# Nanobody replacements at an AMP-binding enzyme interface

The target was an AMP-binding enzyme from Actinomycetes.

Target sequence: MIIRGGENIYPKEIEDVLVGDPAVLEAAVIGVPDETWGEVVVAYVQPRPGRTVDPTALRELCAHSLTGFKRPTAFFVVEALAKNAVGKIDKVSLRAAHAELSARS

Starting nanobody, numbered sequentially: QVQLQESGGGLVQPGGSLRLSCTASESLFYPHIVGWYRQISGKERELVARIFIADDRTDYSDSVKGRFTITRDNTKNTVYLQMNSLKRGDTAVYYCNAVYISNNKPREIWGQGTQVTVSS

Backbone model:
């Protein structure tokens, strides 16, 4: 569960929308710290092999399917998303990697 | 493994212009941040300009603001540095840098560098 500006946001709802794009293999939606909102929503998306994922198309898909505050503020395309011991995307390590990149700002 | 290839360096007179290009070896490469750094002889490598791919936000060092412009093409596999009003103090090796996440780990890659020499 992500809390943005006091609102509850459930990553699964957004992930289900993103995997509706036929080029998307998997999606991981995480909350990341934000000075204004407490948390904001970002999406990490792995394309199917040989496919191209367009972040603009993902943004439009979310705009059609989700209330505004639930929509990811940023979309990141990655070649691979690591899994944890139970076979789910490891969001702990993904948030840590995101934080490291964000510190470069 | 993805490699970055710089091009566009060379010799130019003060006041002149050059355009540097940075191209990734893989067409399906998805960087988060692409930047240009330079190493002036006798100094540490320093940031010149960078672009955040998710929103096209750009940062510039104070020494190049108003003279240099970082852009990317619509394919997103090439990033440019337009260098105008070049000064002798801009003489350096210019490096392309990309930062991205793969397998939930940050990665950083550097090009080999391209020499820019501003001399009359």
């Amino acid at each position: 569960m992500i809390i943005r500006g006091g609102e509850n946001i459930y990553p699964k709802e957004i992930e289900d929308v993103l995997v509706g794009d036929p080029a998307v293999l998997e999606a991981a939606v995480i909350g990341v710290p934000d000075e204004t909102w407490g948390e904001v929503v970002v999406a990490y998306v792995q394309p199917r092999p040989g496919r191209t994922v367009d972040p603009t198309a993902l943004r439009e898909l979310c705009a059609h399917s989700l209330t505004g505050f639930k929509r990811p503020t940023a979309f990141f395309v990655v070649e691979a998303l690591a899994k944890n011991a139970v076979g789910k995307i490891d969001k702990v390590s993904l948030r840590a990697a995101h934080a490291e990149l964000s510190a470069r700002s | 493994q993805v490699q970055l290839q710089e091009s566009g360096g060379g010799l130019v007179q003060p006041g002149g212009s050059l355009r540097l290009s940075c191209t990734a070896s893989e067409s399906l490469f998805y960087p988060h941040i692409v930047g240009w750094y330079r190493q002036i002889s006798g100094k540490e490598r320093e940031l010149v300009a960078r672009i955040f791919i998710a929103d096209d936000r750009t940062d510039y060092s104070d020494s190049v603001k108003g003279r240099f412009t970082i852009t990317r093409d619509n394919t997103k596999n090439t990033v440019y540095l337009q260098m105008n009003s070049l000064k002798r103090g801009d003489t350096a090796v210019y490096y392309c840098n990309a930062v991205y996440i793969s397998n939930n780990k940050p990665r950083e890659i550097w090009g080999q560098g391209t020499q820019v020499t501003v001399s009359s």

All structures and effects described here were predicted by computation, and none was tested experimentally.

## CDR3 and the neighbouring loops

Under F to M at position 52 and S to F at position 102, predicted affinity held about steady, and the starting design remained the current lead. In CDR2, M52 rested against target S105, which F52 had only grazed. In CDR3, F102 gave up the serine's hydrogen bond to target E79 and lay against target E79 and A80. The added packing may have offset the lost bond.

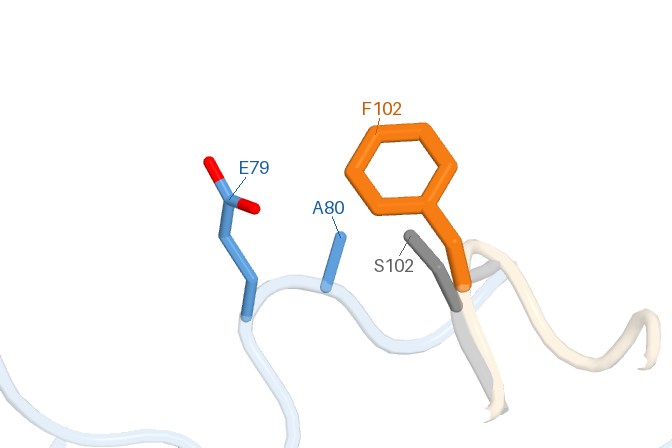
S to F at position 102 beside target E79 and A80, with the old side chain gray, the new one orange and target residues blue. Here and below, any dashes link polar atoms that lie close in one sampled model; the text goes by what most predictions agree on, which may be fewer bonds.

Against the current lead, A to F at position 54, K to W at position 105 and E to Y at position 108 were predicted to make a poorer binder. F54 reached beyond target F76 to V42, A74 and H98, and the pose shifted. W105 found no steady partner, and Y108 lost the glutamate's salt bridge to target R104. The wider packing apparently could not make up for the disruption.

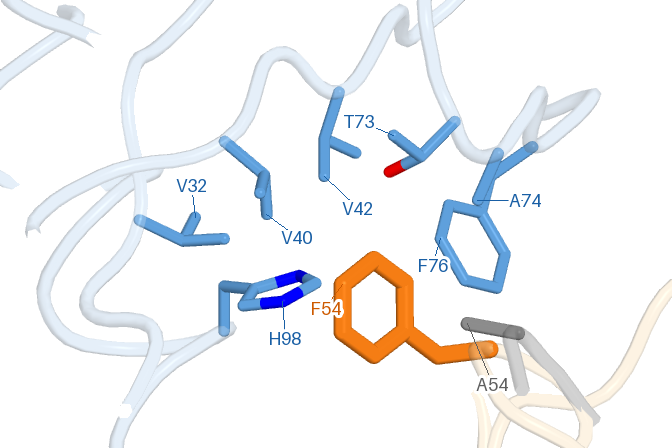
A to F at position 54 near target V42, A74, F76 and H98, with the old binder laid onto the new pose.

The next mutant carried Y to F at position 30, Y to L at position 100 and E to R at position 108, and was predicted to bind less readily. Lacking the hydroxyl, F30 kept target V77 but traded P47 for P55. Binder position 100 only brushed target L101 either way. R108 lost the salt bridge, plausibly because its positive charge was unsuited to target R104.

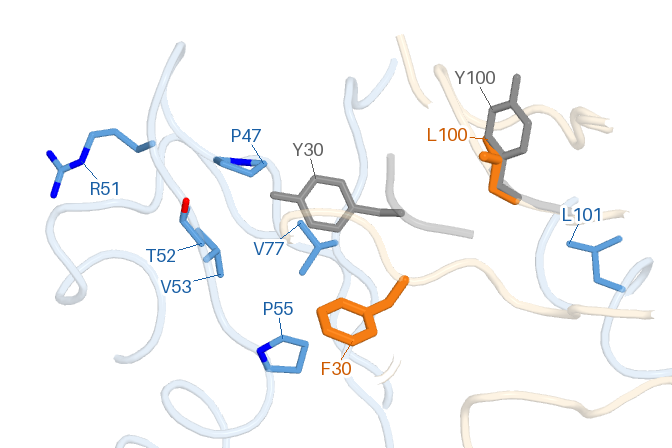
Y to F at position 30 and Y to L at position 100, with target P47, P55, V77 and L101.

If I to A at position 101, N to I at position 104 and E to F at position 108 went ahead, the current lead was expected to remain by far the better binder. The mutant could not be placed reliably, so its contacts were unknown. It had shed the side chain that packed against target Y44, A97 and L101, the amide that hydrogen-bonded to target A82, D90 and S93, and the charge that paired with target R104. Any of these could have mattered.

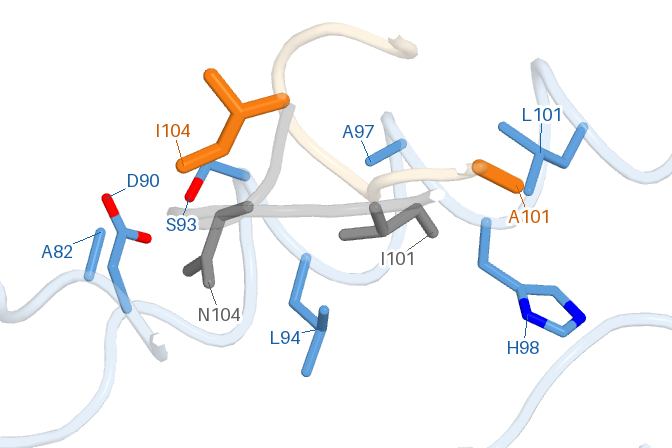
N to I at position 104 and I to A at position 101, laid onto the earlier pose near target A82, D90, S93, A97 and L101.

## CDR1 at the target strand, CDR3 at the helix

With H to K at position 32 and E to D at position 108 in place, predicted binding fell sharply. K32 still lay against target F76 and L101 and added a hydrogen bond to target Y44, while D108 preserved the salt bridge. Elsewhere, binder Y30 left target P47, and binder S102 lost its bond to target E79. Placing lysine's charge among hydrophobic side chains may have been costly.

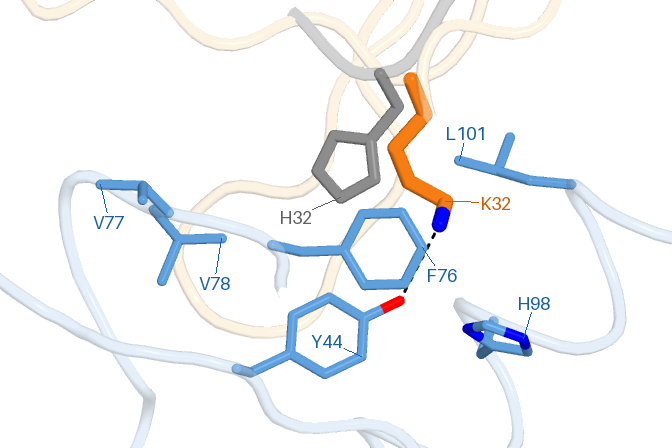
H to K at position 32, with target Y44, F76 and L101.

Under L to R at position 28 and H to Q at position 32, modelled affinity went up, and this mutant became the current lead. Binder position 28 hardly met the target before or after. Q32 retained the packing against target F76 and L101 and added a hydrogen bond to the backbone of target V77. A flexible, neutral amide seemed well suited to this strand, although it was not tested alone.

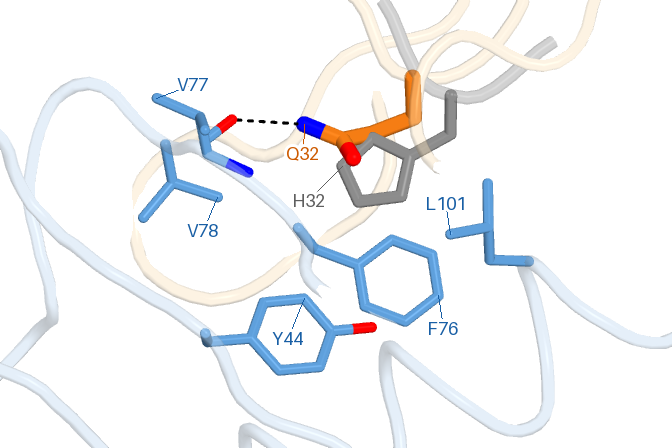
H to Q at position 32, with target F76, V77 and L101.

Against that lead, Q to D at position 32 and R to N at position 57 were predicted to weaken the binder. D32 kept target L101 but lost F76 and the V77 backbone bond, probably being too short and too charged for the site. N57 lost the hydrogen bond that the longer arginine had made to target S105.

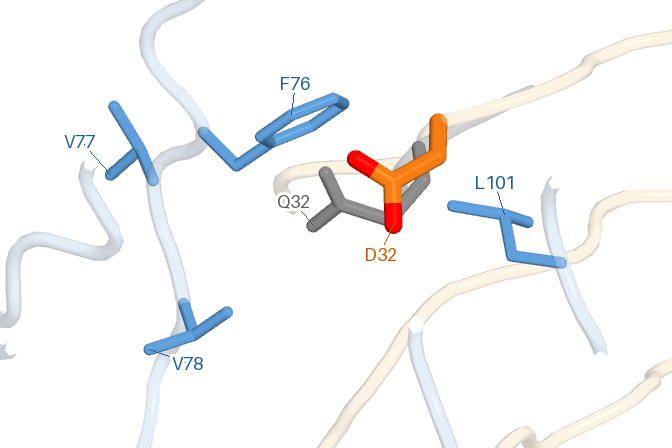
Q to D at position 32, with target F76, V77 and L101.

Given F to D at position 29, V to F at position 99 and S to N at position 102, the nanobody was predicted to bind more readily and became the current lead. V99 had touched only target R104, whereas the larger F99 spread across target E100, L101 and R104. Binder S102 had by then lost steady contact, and N102 hydrogen-bonded to the backbone of target A80. These gains presumably outweighed swapping the unengaged F29 for an aspartate near the like charge of target E79.

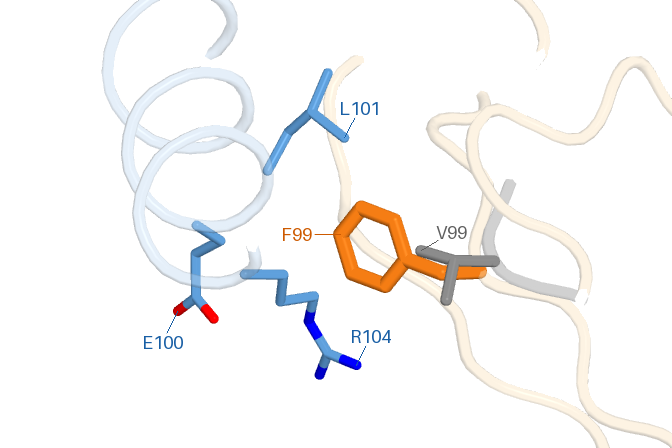
V to F at position 99, with target E100, L101 and R104.

If Q to I at position 32 and F to E at position 99 were adopted, the current lead was expected to be much the stronger binder. I32 packed against target F76 and L101, but its side chain could not hydrogen-bond to the V77 backbone. E99 gained a salt bridge to target R104 and lost contact with target E100. Binder Y30 also came away from target P47, V78 and E79. The new charge pair apparently did not cover these losses.

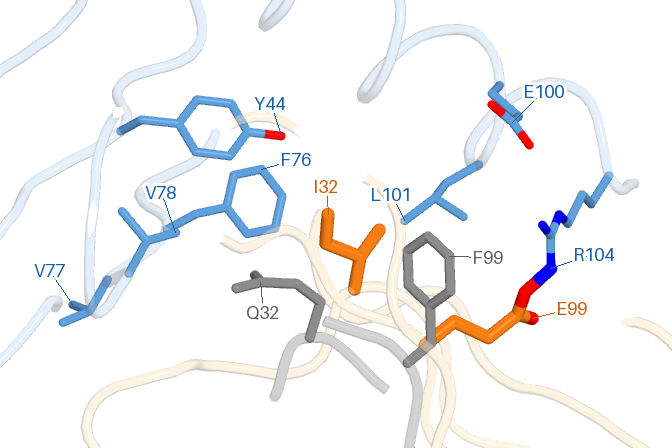
Q to I at position 32 and F to E at position 99, with target F76, V77, L101 and R104.

With R to S at position 107 and E to D at position 108 in place, computed binding rose, and both replacements joined the current lead. Binder position 107 had no steady contact in either form. E108 had by this stage only skimmed target R104, and the shorter D108 restored the salt bridge. Removing the adjacent positive charge may also have helped. Elsewhere, binder R28 met target G50, and binder R57 bonded to target S105.

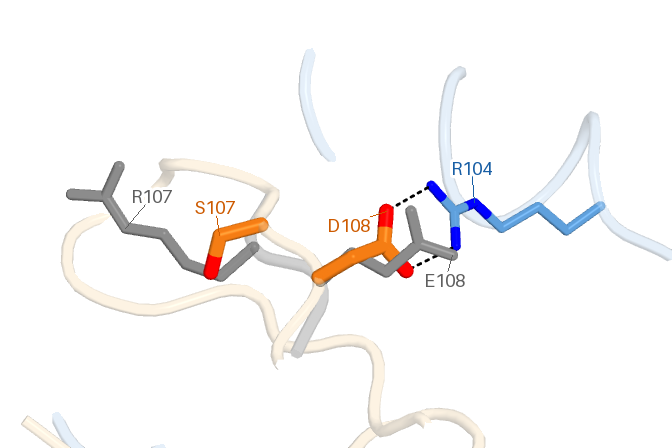
E to D at position 108 and R to S at position 107, with target R104.

Under Y to V at position 30 and D to Q at position 108, predicted affinity dropped steeply. The tyrosine had covered target P47, V77, V78 and E79, while the small valine scarcely reached V77. Neutral Q108 could not keep the salt bridge to target R104. Both losses were plausible causes, and their shares could not be separated.

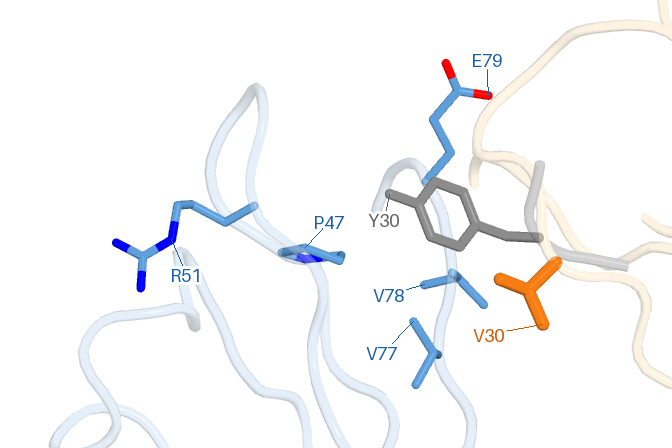
Y to V at position 30, with target P47, V77, V78 and E79.

## The target's A80 loop and C-terminal helix

Compared with the current lead, R to L at position 28 and N to G at position 103 were predicted to leave binding about unchanged, and neither was kept. L28 lost the arginine's contact with target G50. G103 retained the hydrogen bond to target A80, which joined backbone to backbone and so appeared not to need the asparagine side chain.

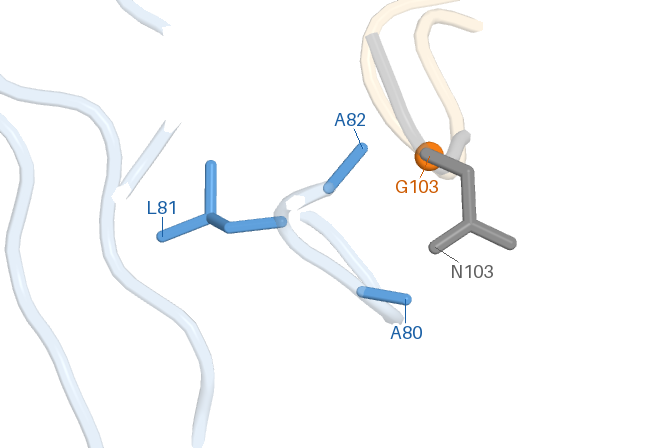
N to G at position 103, with target A80, L81 and A82.

A mutant bearing I to Q at position 33 and N to F at position 103 was predicted to bind less readily. Q33 kept the isoleucine's packing against target L101 and R104 and added a hydrogen bond to the latter. F103 kept the backbone bond to target A80 and also leaned on that residue. Binder R57 lost its bond to target S105, but the contacts did not clearly explain the decline.

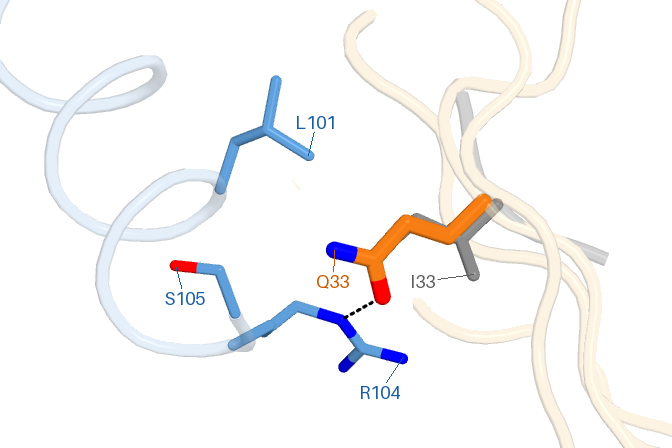
I to Q at position 33, with target L101, R104 and S105.

Had F to P at position 99 and N to H at position 103 gone ahead, the current lead would have been by far the better predicted binder. P99 made only glancing contact with target L101 and R104, where the phenyl ring had packed, and binder Y30 lost target P47 and V78. H103 held the backbone bond and packed against target A80. Proline seemed the likelier cause, since it both removed the ring and constrained the CDR3 backbone.

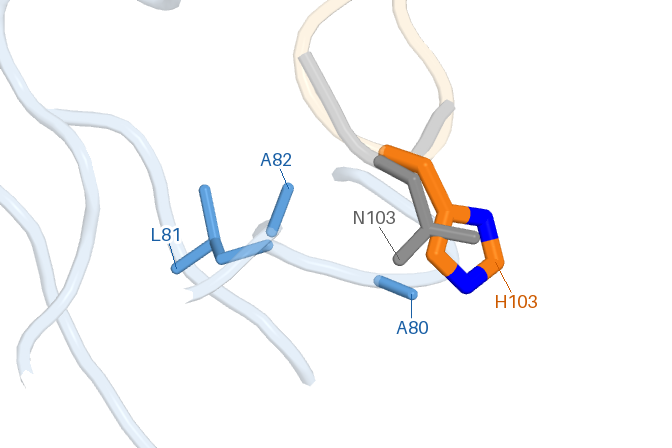
N to H at position 103, with target A80, L81 and A82.

With R to L at position 57, F to L at position 99 and P to S at position 106 in place, modelled binding fell. L57 lost the bond to target S105, while L99 still met target L101 and R104 with a smaller side chain. S106 exchanged proline's packing against target A97 and E100 for a hydrogen bond to E100. This helix face may have been better served by nonpolar cover.

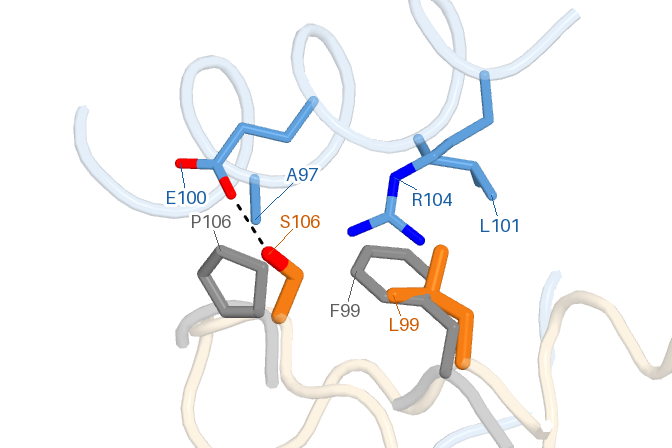
F to L at position 99 and P to S at position 106, with target A97, E100, L101 and R104.

Under I to M at position 33 and I to L at position 101, computed affinity went down. M33 stayed against target R104 but lost target L101. The binder's new leucine touched target Y44, A97 and L101, just as the isoleucine had. Both replacements were hydrophobic, which suggested that isoleucine's branched shape mattered at one or both sites.

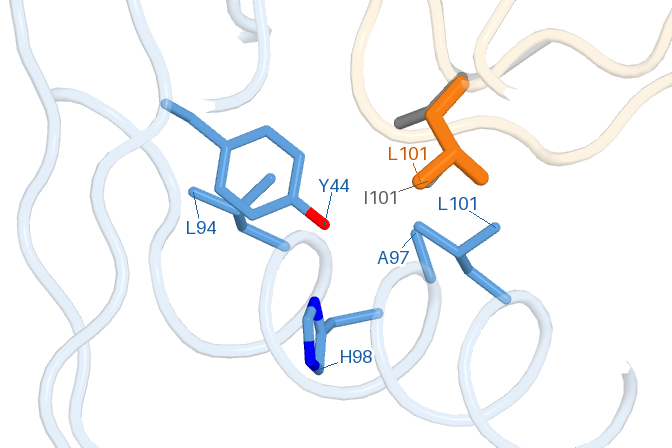
I to L at binder position 101, with target Y44, A97 and L101.

## CDR2 and the other loops around the helix

Against the current lead, R to Y at position 50 and P to Y at position 106 were predicted to give a poorer binder. R50 had hydrogen-bonded to the backbone of target R104, whereas Y50 only grazed that residue and target S105. Y106 kept target E100 but lost A97. Neither ring seemed able to reproduce the fit of the residue it displaced.

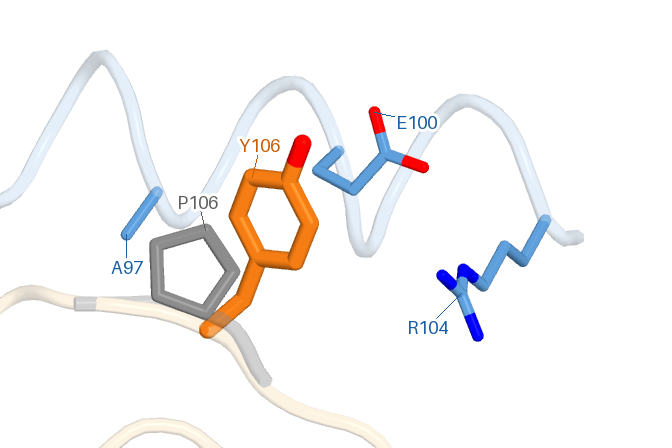
P to Y at position 106, with target A97, E100 and R104.

Carrying F to W at position 52, F to Y at position 99 and N to D at position 104, the nanobody was predicted to bind far less readily. W52 kept target S105 but lost R104, and Y99 packed much as phenylalanine had. Binder D104 still bonded to target S93 but traded the backbone bonds to target A82 and D90 for a bond to the L94 backbone. Unlike asparagine, aspartate cannot donate hydrogen bonds to backbone carbonyls, which may explain part of the drop.

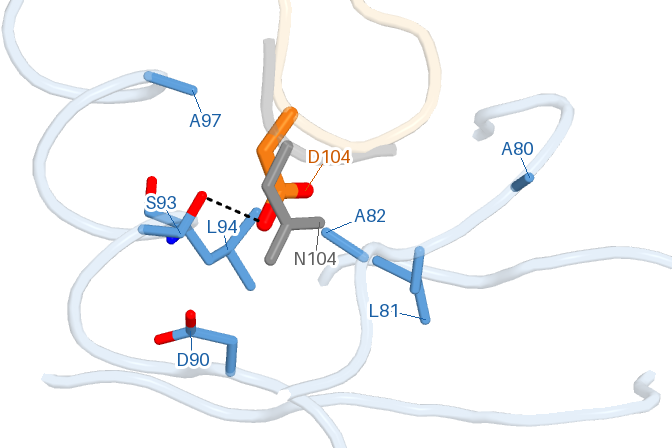
N to D at position 104, with target A82, D90, S93 and L94.

If Q to H at position 32 and F to P at position 52 were made, the current lead was expected to bind far better than the mutant. H32 packed against target F76 and L101 but lacked the V77 backbone bond, as in the starting design. P52 lost the ring's contacts with target R104 and S105, and may also have distorted CDR2.

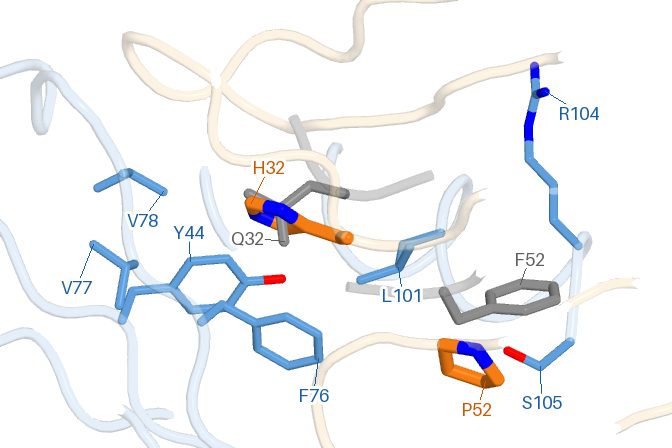
Q to H at position 32 and F to P at position 52, with target F76, V77, R104 and S105.

## The whole interface

The best design carried R28, D29, Q32, F99, N102, S107 and D108. It was predicted to bind far better than the starting nanobody, and its interface was modelled with confidence.

Final sequence: QVQLQESGGGLVQPGGSLRLSCTASESRDYPQIVGWYRQISGKERELVARIFIADDRTDYSDSVKGRFTITRDNTKNTVYLQMNSLKRGDTAVYYCNAFYINNNKPSDIWGQGTQVTVSS

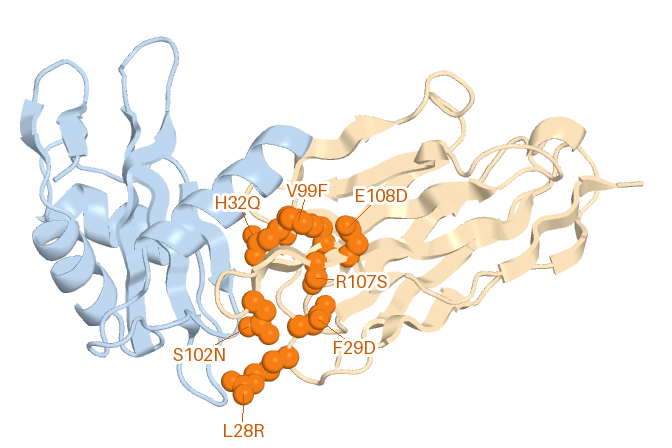
The final complex, with the target pale blue, the binder pale orange and side chains that differ from the start as orange spheres.

Along the target strand from F76 to V78, the predictions favored a broad tyrosine at binder position 30 and a neutral glutamine at 32 that could reach the backbone. Over the helix bearing target A97, L101 and R104, they favored closely fitting nonpolar side chains: binder I33, F52, F99, I101 and P106. The preferred polar contacts came from binder N102 and N104, bonding to target backbone around A80, A82 and D90, and from binder D108 and R50, engaging the charge and backbone of target R104 respectively. Binder position 103 bonded through its backbone and tolerated glycine.

The predictions disfavored mutants with a charge at binder position 32, a small residue at 30, proline at 52 or 99, no amide at 104 or no acid at 108. Extra bulk or an added hydrogen bond was no guarantee of better predicted binding. Because the replacements always came in groups, each of these position-by-position preferences remained an inference.